# Side-chain replacements in an antibody Fv modelled against a DUF3820 family protein

Target, a DUF3820 family protein from Bacteroidota: MHDAPGNKTAMINAPSLPDPSLLQQLVEMKMPFGKYKGTLICDLPTFYLEYFARKGFPAGKMGMLLSTMHEIRQNGLDNLLRPLRKRN

Starting antibody Fv: VH: EVQLVESGGGLVQPGGSLRLSCAASGFTLSSYIMSWVRQAPGKGLEWVSVILSNGVTFYADSVKGRFTISRHNSKNTLYLQMNSLRAEDTAVYYCARHLSKDEVWGQGTTVTVSS VL: DIVMTQSPSFLSASVGDRVTITCRASQGSSNLFAWYQQKPGKAPKLLIYAASKLASGVPSRFSGSGSGTEFTLTISSLQPEDFATYYCQQLDYSFKFTFGQGTKLEIK

In silico complex, binder last:
Amino acid sequence: MHDAPGNKTAMINAPSLPDPSLLQQLVEMKMPFGKYKGTLICDLPTFYLEYFARKGFPAGKMGMLLSTMHEIRQNGLDNLLRPLRKRN
Amino acid sequence: EVQLVESGGGLVQPGGSLRLSCAASGFTLSSYIMSWVRQAPGKGLEWVSVILSNGVTFYADSVKGRFTISRHNSKNTLYLQMNSLRAEDTAVYYCARHLSKDEVWGQGTTVTVSS
Amino acid sequence: DIVMTQSPSFLSASVGDRVTITCRASQGSSNLFAWYQQKPGKAPKLLIYAASKLASGVPSRFSGSGSGTEFTLTISSLQPEDFATYYCQQLDYSFKFTFGQGTKLEIK
């Protein structure tokens, strides 16, 4: 099973059109496998996102999150996510 | 030569539908963030919709539920399906390769919604 | 959603003048601000992206600055070809773009 918060991936209540919850998931969900298991999707290093871009993104929700994060990184849009982050 | 050309504008009655096209040349449209932006006569710019390279879409609140952005990769063409048209949708509609330091914009196509 | 307010709405200035256009967002935002120039009958042209970065082919007399809710476009020495309408644009955390209402710049 994934070590990431499964509760957030089980919340499949997004409408047929994308909404802000997709971007919120980038700052809340953690990588469930691999070298960066436990790292927030938005904190994944660029070379790791590039690896998925070359290899292929996973199917489903995780692939959509990773490919969206890759697109944000490729276009220099990381600051878009700052207001969504919650830090303690 | 990198170019975007819009088409499909015209006169339509309120409640009607229209599909706009934006043909791209000189680059692969599906590799870029693409937007529709409109400008009512004598007014400012208003963003309408965006599609990311991975296919994720976002919409302005004023058009959500009525307009659908899409693309056809083999035709290298972006579309805007406009349903339930209103007088306030009257504008020149531009397509754009958005959020790049080398943005590309089309010349625009005019939509007039009038009874 | 976010409302973007430009000031001034209209500006008349002479060649060689330094002009500043201000854009204010109604809510706190990312720093993903852009500035566009639009001449009559033409599509908008990107001048500044990411608040302060100059777009390709744009003269260095154009510059952008600001953070938070207030951003500025400065033309350091106005040229005759700078007659146009200028728009700010922000990308927000809902992945929605908002343009300001525009500033019409006329050359005296």
């Amino acid at each position: 099973m994934h070590d990431a918060p499964g509760n957030k991936t089980a919340m499949i209540n997004a409408p047929s059109l994308p909404d802000p919850s997709l971007l919120q998931q980038l700052v809340e969900m953690k990588m469930p496998f691999g070298k960066y298991k436990g790292t927030l999707i938005c904190d994944l290093p660029t070379f790791y996102l590039e690896y998925f871009a070359r290899k292929g993104f996973p199917a489903g929700k995780m692939g959509m999150l990773l490919s969206t994060m890759h697109e944000i990184r490729q276009n220099g849009l990381d600051n878009l996510l700052r207001p969504l982050r919650k830090r303690n | 030569e990198v170019q975007l050309v819009e088409s499909g504008g015209g006169l339509v009655q309120p409640g009607g539908s229209l599909r706009l096209s934006c043909a791209a040349s000189g680059f692969t449209l599906s590799s870029y963030i693409m937007s529709w932006v409109r400008q009512a006569p004598g007014k400012g710019l208003e963003w309408v919709s965006v599609i990311l390279s991975n296919g994720v879409t976002f919409y302005a609140d004023s058009v959500k539920g009525r307009f659908t952005i899409s693309r056809h990769n083999s035709k290298n063409t972006l579309y805007l399906q406009m349903n339930s048209l209103r007088a306030e949708d009257t504008a020149v509609y531009y397509c754009a390769r958005h959020l790049s330091k080398d943005e590309v914009w089309g010349q625009g196509t005019t939509v007039t919604v009038s009874s | 959603d976010i409302v973007m307010t430009q000031s001034p709405s209209f500006l008349s200035a002479s060649v060689g003048d330094r002009v500043t256009i201000t854009c204010r967002a109604s809510q706190g935002s990312s720093n993903l601000f852009a500035w566009y120039q639009q001449k009559p009958g033409k599509a908008p042209k990107l001048l500044i992206y990411a608040a302060s970065k100059l777009a390709s082919g744009v003269p260095s007399r154009f510059s952008g600055s600001g953070s938070g809710t207030e951003f500025t476009l400065t033309i350091s020495s106005l040229q005759p070809e700078d007659f146009a309408t200028y728009y700010c644009q922000q990308l927000d955390y809902s992945f929605k773009f908002t343009f300001g209402q525009g500033t019409k710049l006329e050359i005296k």

The site is helical and mixes polar and hydrophobic surfaces. In the starting design, the heavy chain hydrogen-bonds to target Ser67, Thr68 and Glu71 and contacts Leu22, Met64, Asn75 and Leu77. The light chain covers a patch formed by target Leu23, Leu77, Leu80 and Leu84.

Binder residues are labelled heavy or light and numbered sequentially along each chain, not by an antibody scheme. Each trial makes one replacement in the incumbent, the best design so far, and is judged against it. Every structure and outcome reflects a computational prediction of the interface rather than a laboratory measurement.

## Trial 1: heavy phenylalanine 58 to arginine

Changing heavy phenylalanine 58 to arginine in CDR-H2 is predicted to destabilize the complex severely. Phe58 has no consistent contact with the target, yet the variant cannot be placed reliably. Direct contacts do not explain the loss.

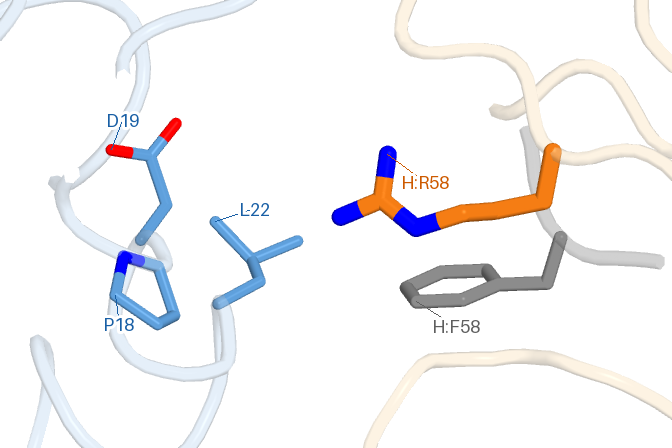
Heavy phenylalanine 58 (gray) to arginine (orange), with target Pro18, Asp19 and Leu22 (blue). In every panel, a dashed line is a polar contact in that particular model; the text goes by what most predictions agree on, which may be fewer bonds.

## Trial 2: heavy isoleucine 33 to arginine

The replacement of heavy isoleucine 33 to arginine, in CDR-H1, ranks far lower than the incumbent. Ile33 rests against target Glu71 and Asn75, whereas arginine yields no convincing binding arrangement. Although arginine could in principle pair with the glutamate, its long, charged side chain probably fits poorly here.

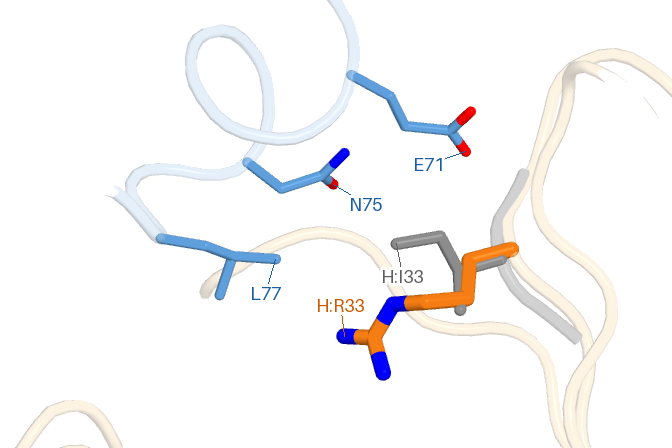
Heavy isoleucine 33 to arginine, overlaid on the earlier design's pose, with target Glu71, Asn75 and Leu77.

## Trial 3: heavy serine 53 to arginine

With heavy serine 53 changed to arginine in CDR-H2, the Fv is predicted to bind worse. Serine hydrogen-bonds to target Glu71 through its backbone and its hydroxyl. Arginine keeps the backbone bond, lies against Glu71 and forms a salt bridge with it. The cost of confining a large, flexible side chain may outweigh that charge pairing.

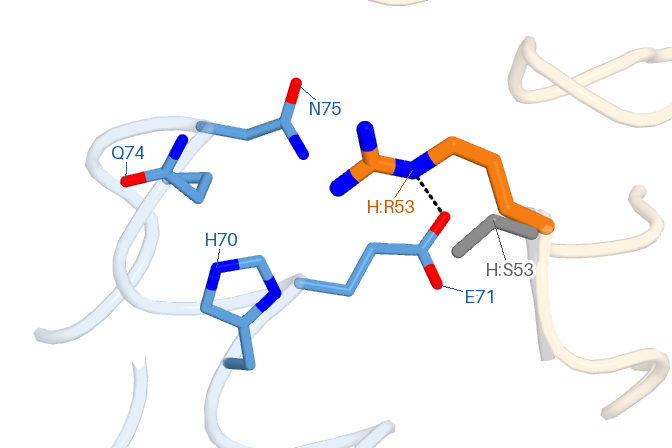
Heavy serine 53 to arginine, with target His70, Glu71, Gln74 and Asn75.

## Trial 4: light leucine 91 to isoleucine

Converting light leucine 91 to isoleucine in CDR-L3 is expected to give a weaker binder. Leucine contacts target Leu77 and Leu80, while isoleucine reaches only Leu80. These isomers are similarly hydrophobic, so the likely cause is shape, as isoleucine branches closer to the backbone.

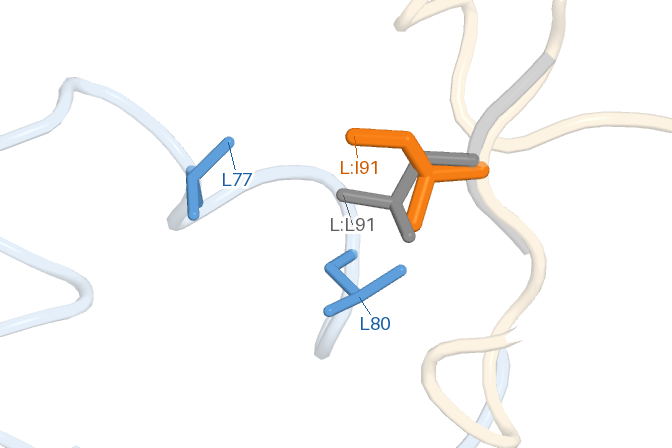
Light leucine 91 to isoleucine, with the old binder overlaid on the new pose beside target Leu77 and Leu80.

## Trial 5: heavy phenylalanine 58 to valine

Heavy phenylalanine 58 to valine ranks far lower. As with arginine, no dependable complex emerges, although the original ring makes no persistent target contact. Since both a charged and a smaller hydrophobic residue fare badly, the ring may support the antibody's own binding surface, but the contacts cannot establish this.

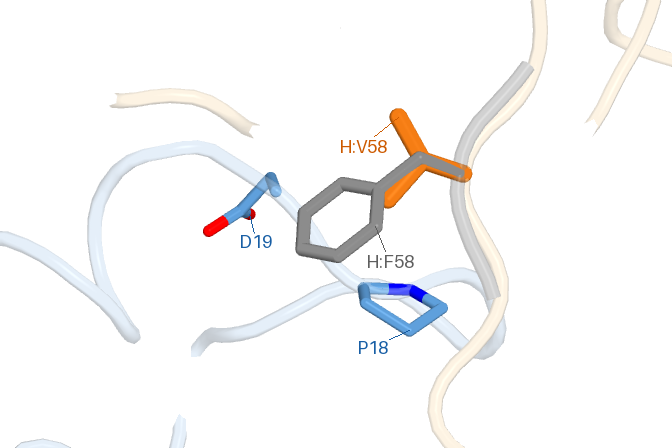
Heavy phenylalanine 58 to valine, overlaid on the earlier design's pose, with target Pro18 and Asp19.

## Trial 6: heavy serine 53 to alanine

Changing heavy serine 53 to alanine is predicted to stabilize the complex, and this variant becomes the incumbent. The side-chain hydrogen bond to target Glu71 disappears, while the backbone bond remains. The hydroxyl thus appears dispensable, perhaps because its bond does not repay the cost of shedding water.

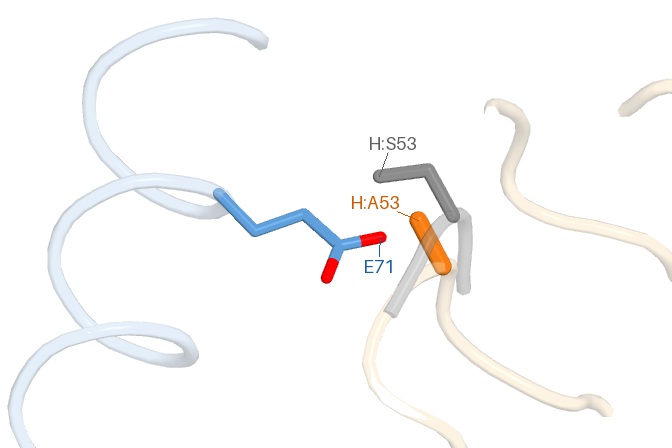
Heavy serine 53 to alanine, with target Glu71.

## Trial 7: heavy alanine 53 to tyrosine

A much weaker binder is expected from heavy alanine 53 to tyrosine. Tyrosine retains alanine's backbone bond to target Glu71, adds packing against that residue and hydrogen-bonds to target His70. Together with the arginine result, this suggests that bulk at this position costs more than new contacts return.

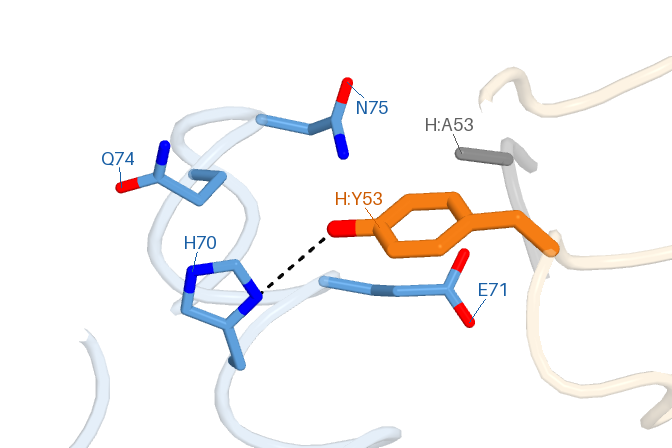
Heavy alanine 53 to tyrosine, with target His70, Glu71, Gln74 and Asn75.

## Trial 8: heavy asparagine 54 to histidine

The variant taking heavy asparagine 54 to histidine in CDR-H2 is predicted to bind far worse. Asparagine hydrogen-bonds to target Ser67 and Thr68 and, through its backbone, to Glu71. Histidine keeps the Thr68 and backbone bonds and gains a side-chain bond to Glu71, but only presses against Ser67. The compact amide probably matches these neighbouring hydroxyls better than a ring does.

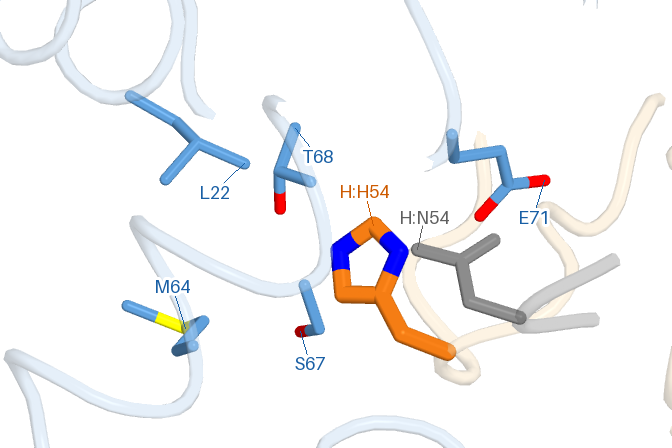
Heavy asparagine 54 to histidine, with target Leu22, Met64, Ser67, Thr68 and Glu71.

## Trial 9: light tyrosine 93 to tryptophan

Light tyrosine 93 to tryptophan, in CDR-L3, ranks higher and is carried forward alongside heavy Ala53. Both the old and the new ring lie against target Pro83 and Leu84. With the partners unchanged, the gain may come from the broader indole covering this nonpolar surface more fully.

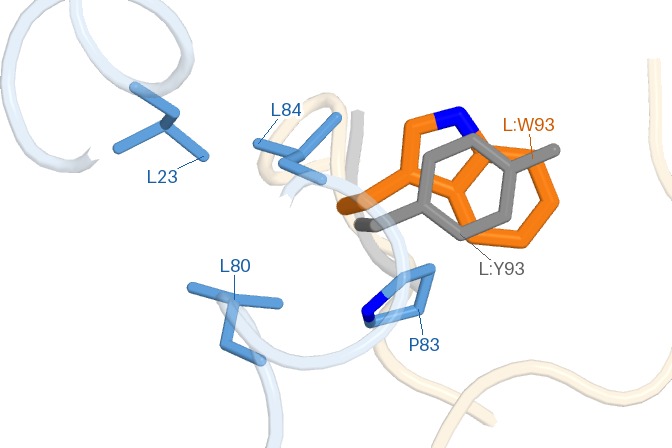
Light tyrosine 93 to tryptophan, with target Leu23, Leu80, Pro83 and Leu84.

## Trial 10: light serine 29 to glycine

With light serine 29 changed to glycine in CDR-L1, the Fv is predicted to bind better, so the replacement joins the incumbent. Serine only grazes target Arg82 and Pro83, and glycine is in similarly faint contact with these and Asn79. Such marginal contacts do not account for the gain, though glycine may let the loop settle more comfortably.

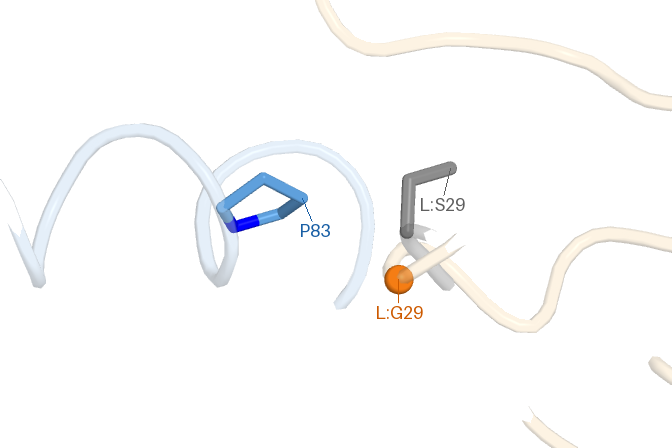
Light serine 29 to glycine, with target Pro83.

## Trial 11: light leucine 32 to phenylalanine

Changing light leucine 32 to phenylalanine in CDR-L1 is predicted to destabilize the complex greatly. Leucine sits against target Leu77 and Leu80, and phenylalanine extends this contact to Gly76 and Asn79. A wider footprint need not mean a better fit, and the rigid ring may crowd the patch.

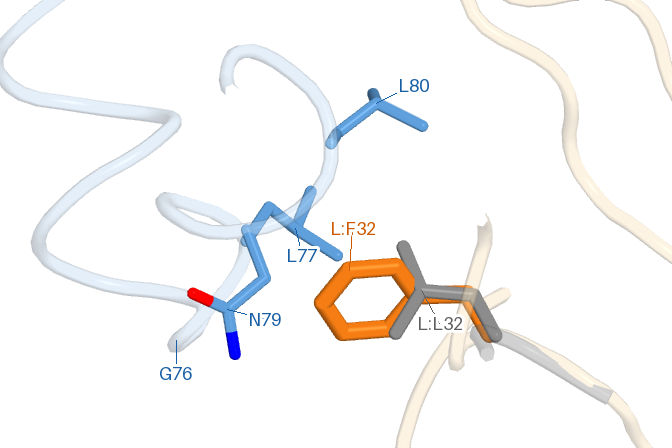
Light leucine 32 to phenylalanine, with the old binder overlaid on the new pose beside target Gly76, Leu77, Asn79 and Leu80.

## Trial 12: light leucine 32 to isoleucine

Light leucine 32 to isoleucine ranks lower than the incumbent. Either side chain meets target Leu77 and Leu80, so the contacts leave the difference unexplained. Considered with the phenylalanine variant, it suggests a preference for leucine's particular shape over hydrophobicity alone.

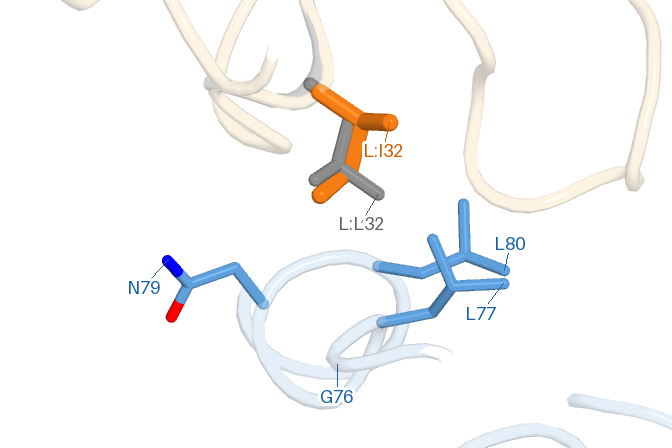
Light leucine 32 to isoleucine, with the old binder overlaid on the new pose beside target Gly76, Leu77, Asn79 and Leu80.

## Trial 13: light leucine 91 to tyrosine

The design carrying light leucine 91 to tyrosine is expected to be a much weaker binder. In the current incumbent, Leu91 leans on target Leu80; with tyrosine, the placement of the Fv becomes uncertain. The space probably suits leucine closely, accepting isoleucine imperfectly and a large ring with a polar tip far less well.

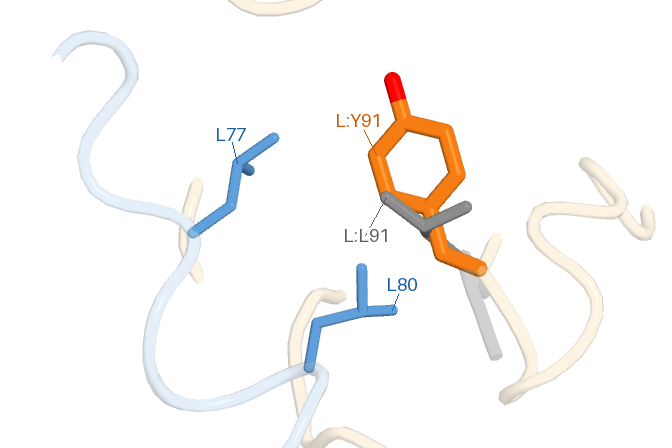
Light leucine 91 to tyrosine, overlaid on the earlier design's pose, with target Leu77 and Leu80.

## Trial 14: light phenylalanine 95 to leucine

Far worse binding is predicted for light phenylalanine 95 to leucine in CDR-L3. The phenyl ring nestles against target Leu23 and Leu80, whereas the leucine variant has no well-defined binding mode. The smaller side chain may be unable to bridge these residues, which come from distant parts of the target sequence.

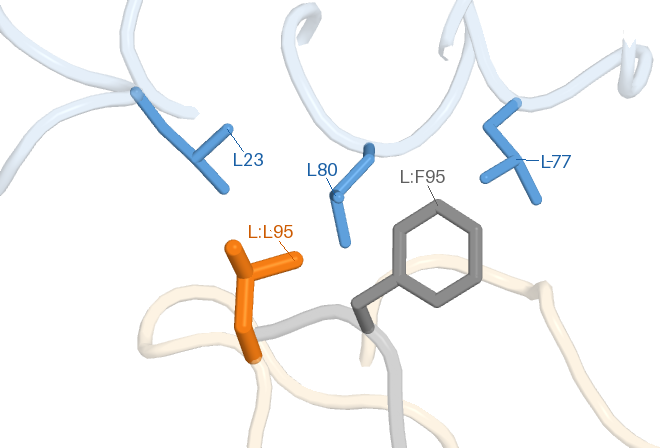
Light phenylalanine 95 to leucine, with target Leu23, Leu77 and Leu80.

## Trial 15: heavy leucine 52 to asparagine

Converting heavy leucine 52 to asparagine in CDR-H2 is predicted to destabilize the complex strongly. In the incumbent, Leu52 merely brushes target Thr68 and Glu71, yet asparagine leaves no trustworthy model of the complex. Those slight contacts explain little, and leucine may instead help to shape the loop that presents heavy Ala53 and Asn54.

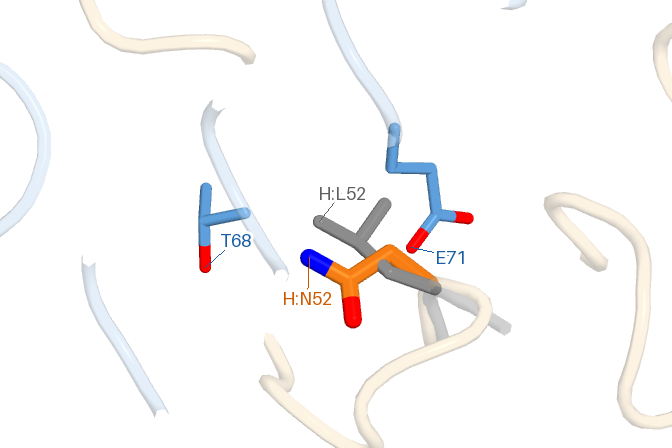
Heavy leucine 52 to asparagine, overlaid on the earlier design's pose, with target Thr68 and Glu71.

## The final design

The best design is the incumbent from trial 10, combining heavy serine 53 to alanine, light tyrosine 93 to tryptophan and light serine 29 to glycine. It ranks far higher than the starting design, and its interface is predicted with confidence.

Final Fv: VH: EVQLVESGGGLVQPGGSLRLSCAASGFTLSSYIMSWVRQAPGKGLEWVSVILANGVTFYADSVKGRFTISRHNSKNTLYLQMNSLRAEDTAVYYCARHLSKDEVWGQGTTVTVSS VL: DIVMTQSPSFLSASVGDRVTITCRASQGGSNLFAWYQQKPGKAPKLLIYAASKLASGVPSRFSGSGSGTEFTLTISSLQPEDFATYYCQQLDWSFKFTFGQGTKLEIK

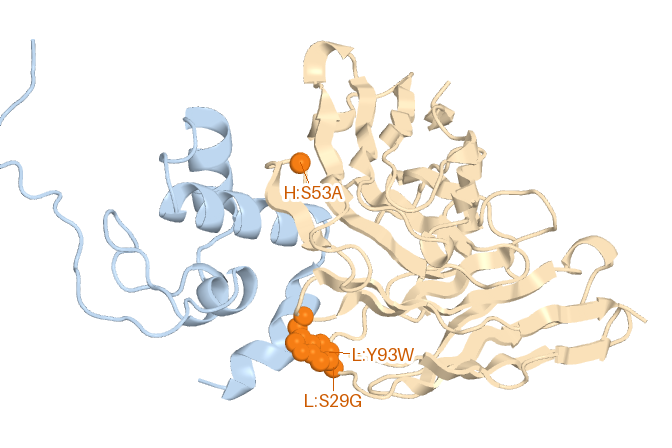
The whole final complex, with the target in pale blue, the binder in pale orange and the side chains that differ from the start as orange spheres.

## What this target wants from a binder

At the polar part of the site, the predictions favor compact CDR-H2 residues. Heavy Ala53 bonds to target Glu71 through its backbone alone, and heavy Asn54 offers an amide to target Ser67 and Thr68. Nearby, heavy Val56 covers target Leu22 and Met64, although no trial tests it.

On the hydrophobic patch, they favor closely matched shapes: light Leu32 against target Leu77 and Leu80, light Leu91 against target Leu80, and light Phe95 across target Leu23 and Leu80. Tryptophan is preferred to tyrosine at light position 93, over target Pro83 and Leu84, and glycine to serine at the peripheral light position 29.

The predictions also favor keeping heavy Ile33, Leu52 and Phe58, even where direct contact is slight or absent. They disfavor bulky residues at heavy positions 53 and 54, arginine beside target Glu71, and isoleucine or an aromatic ring in place of the contacting light-chain leucines. In these models, the fit of a side chain appears to matter more than the extra contacts it can make.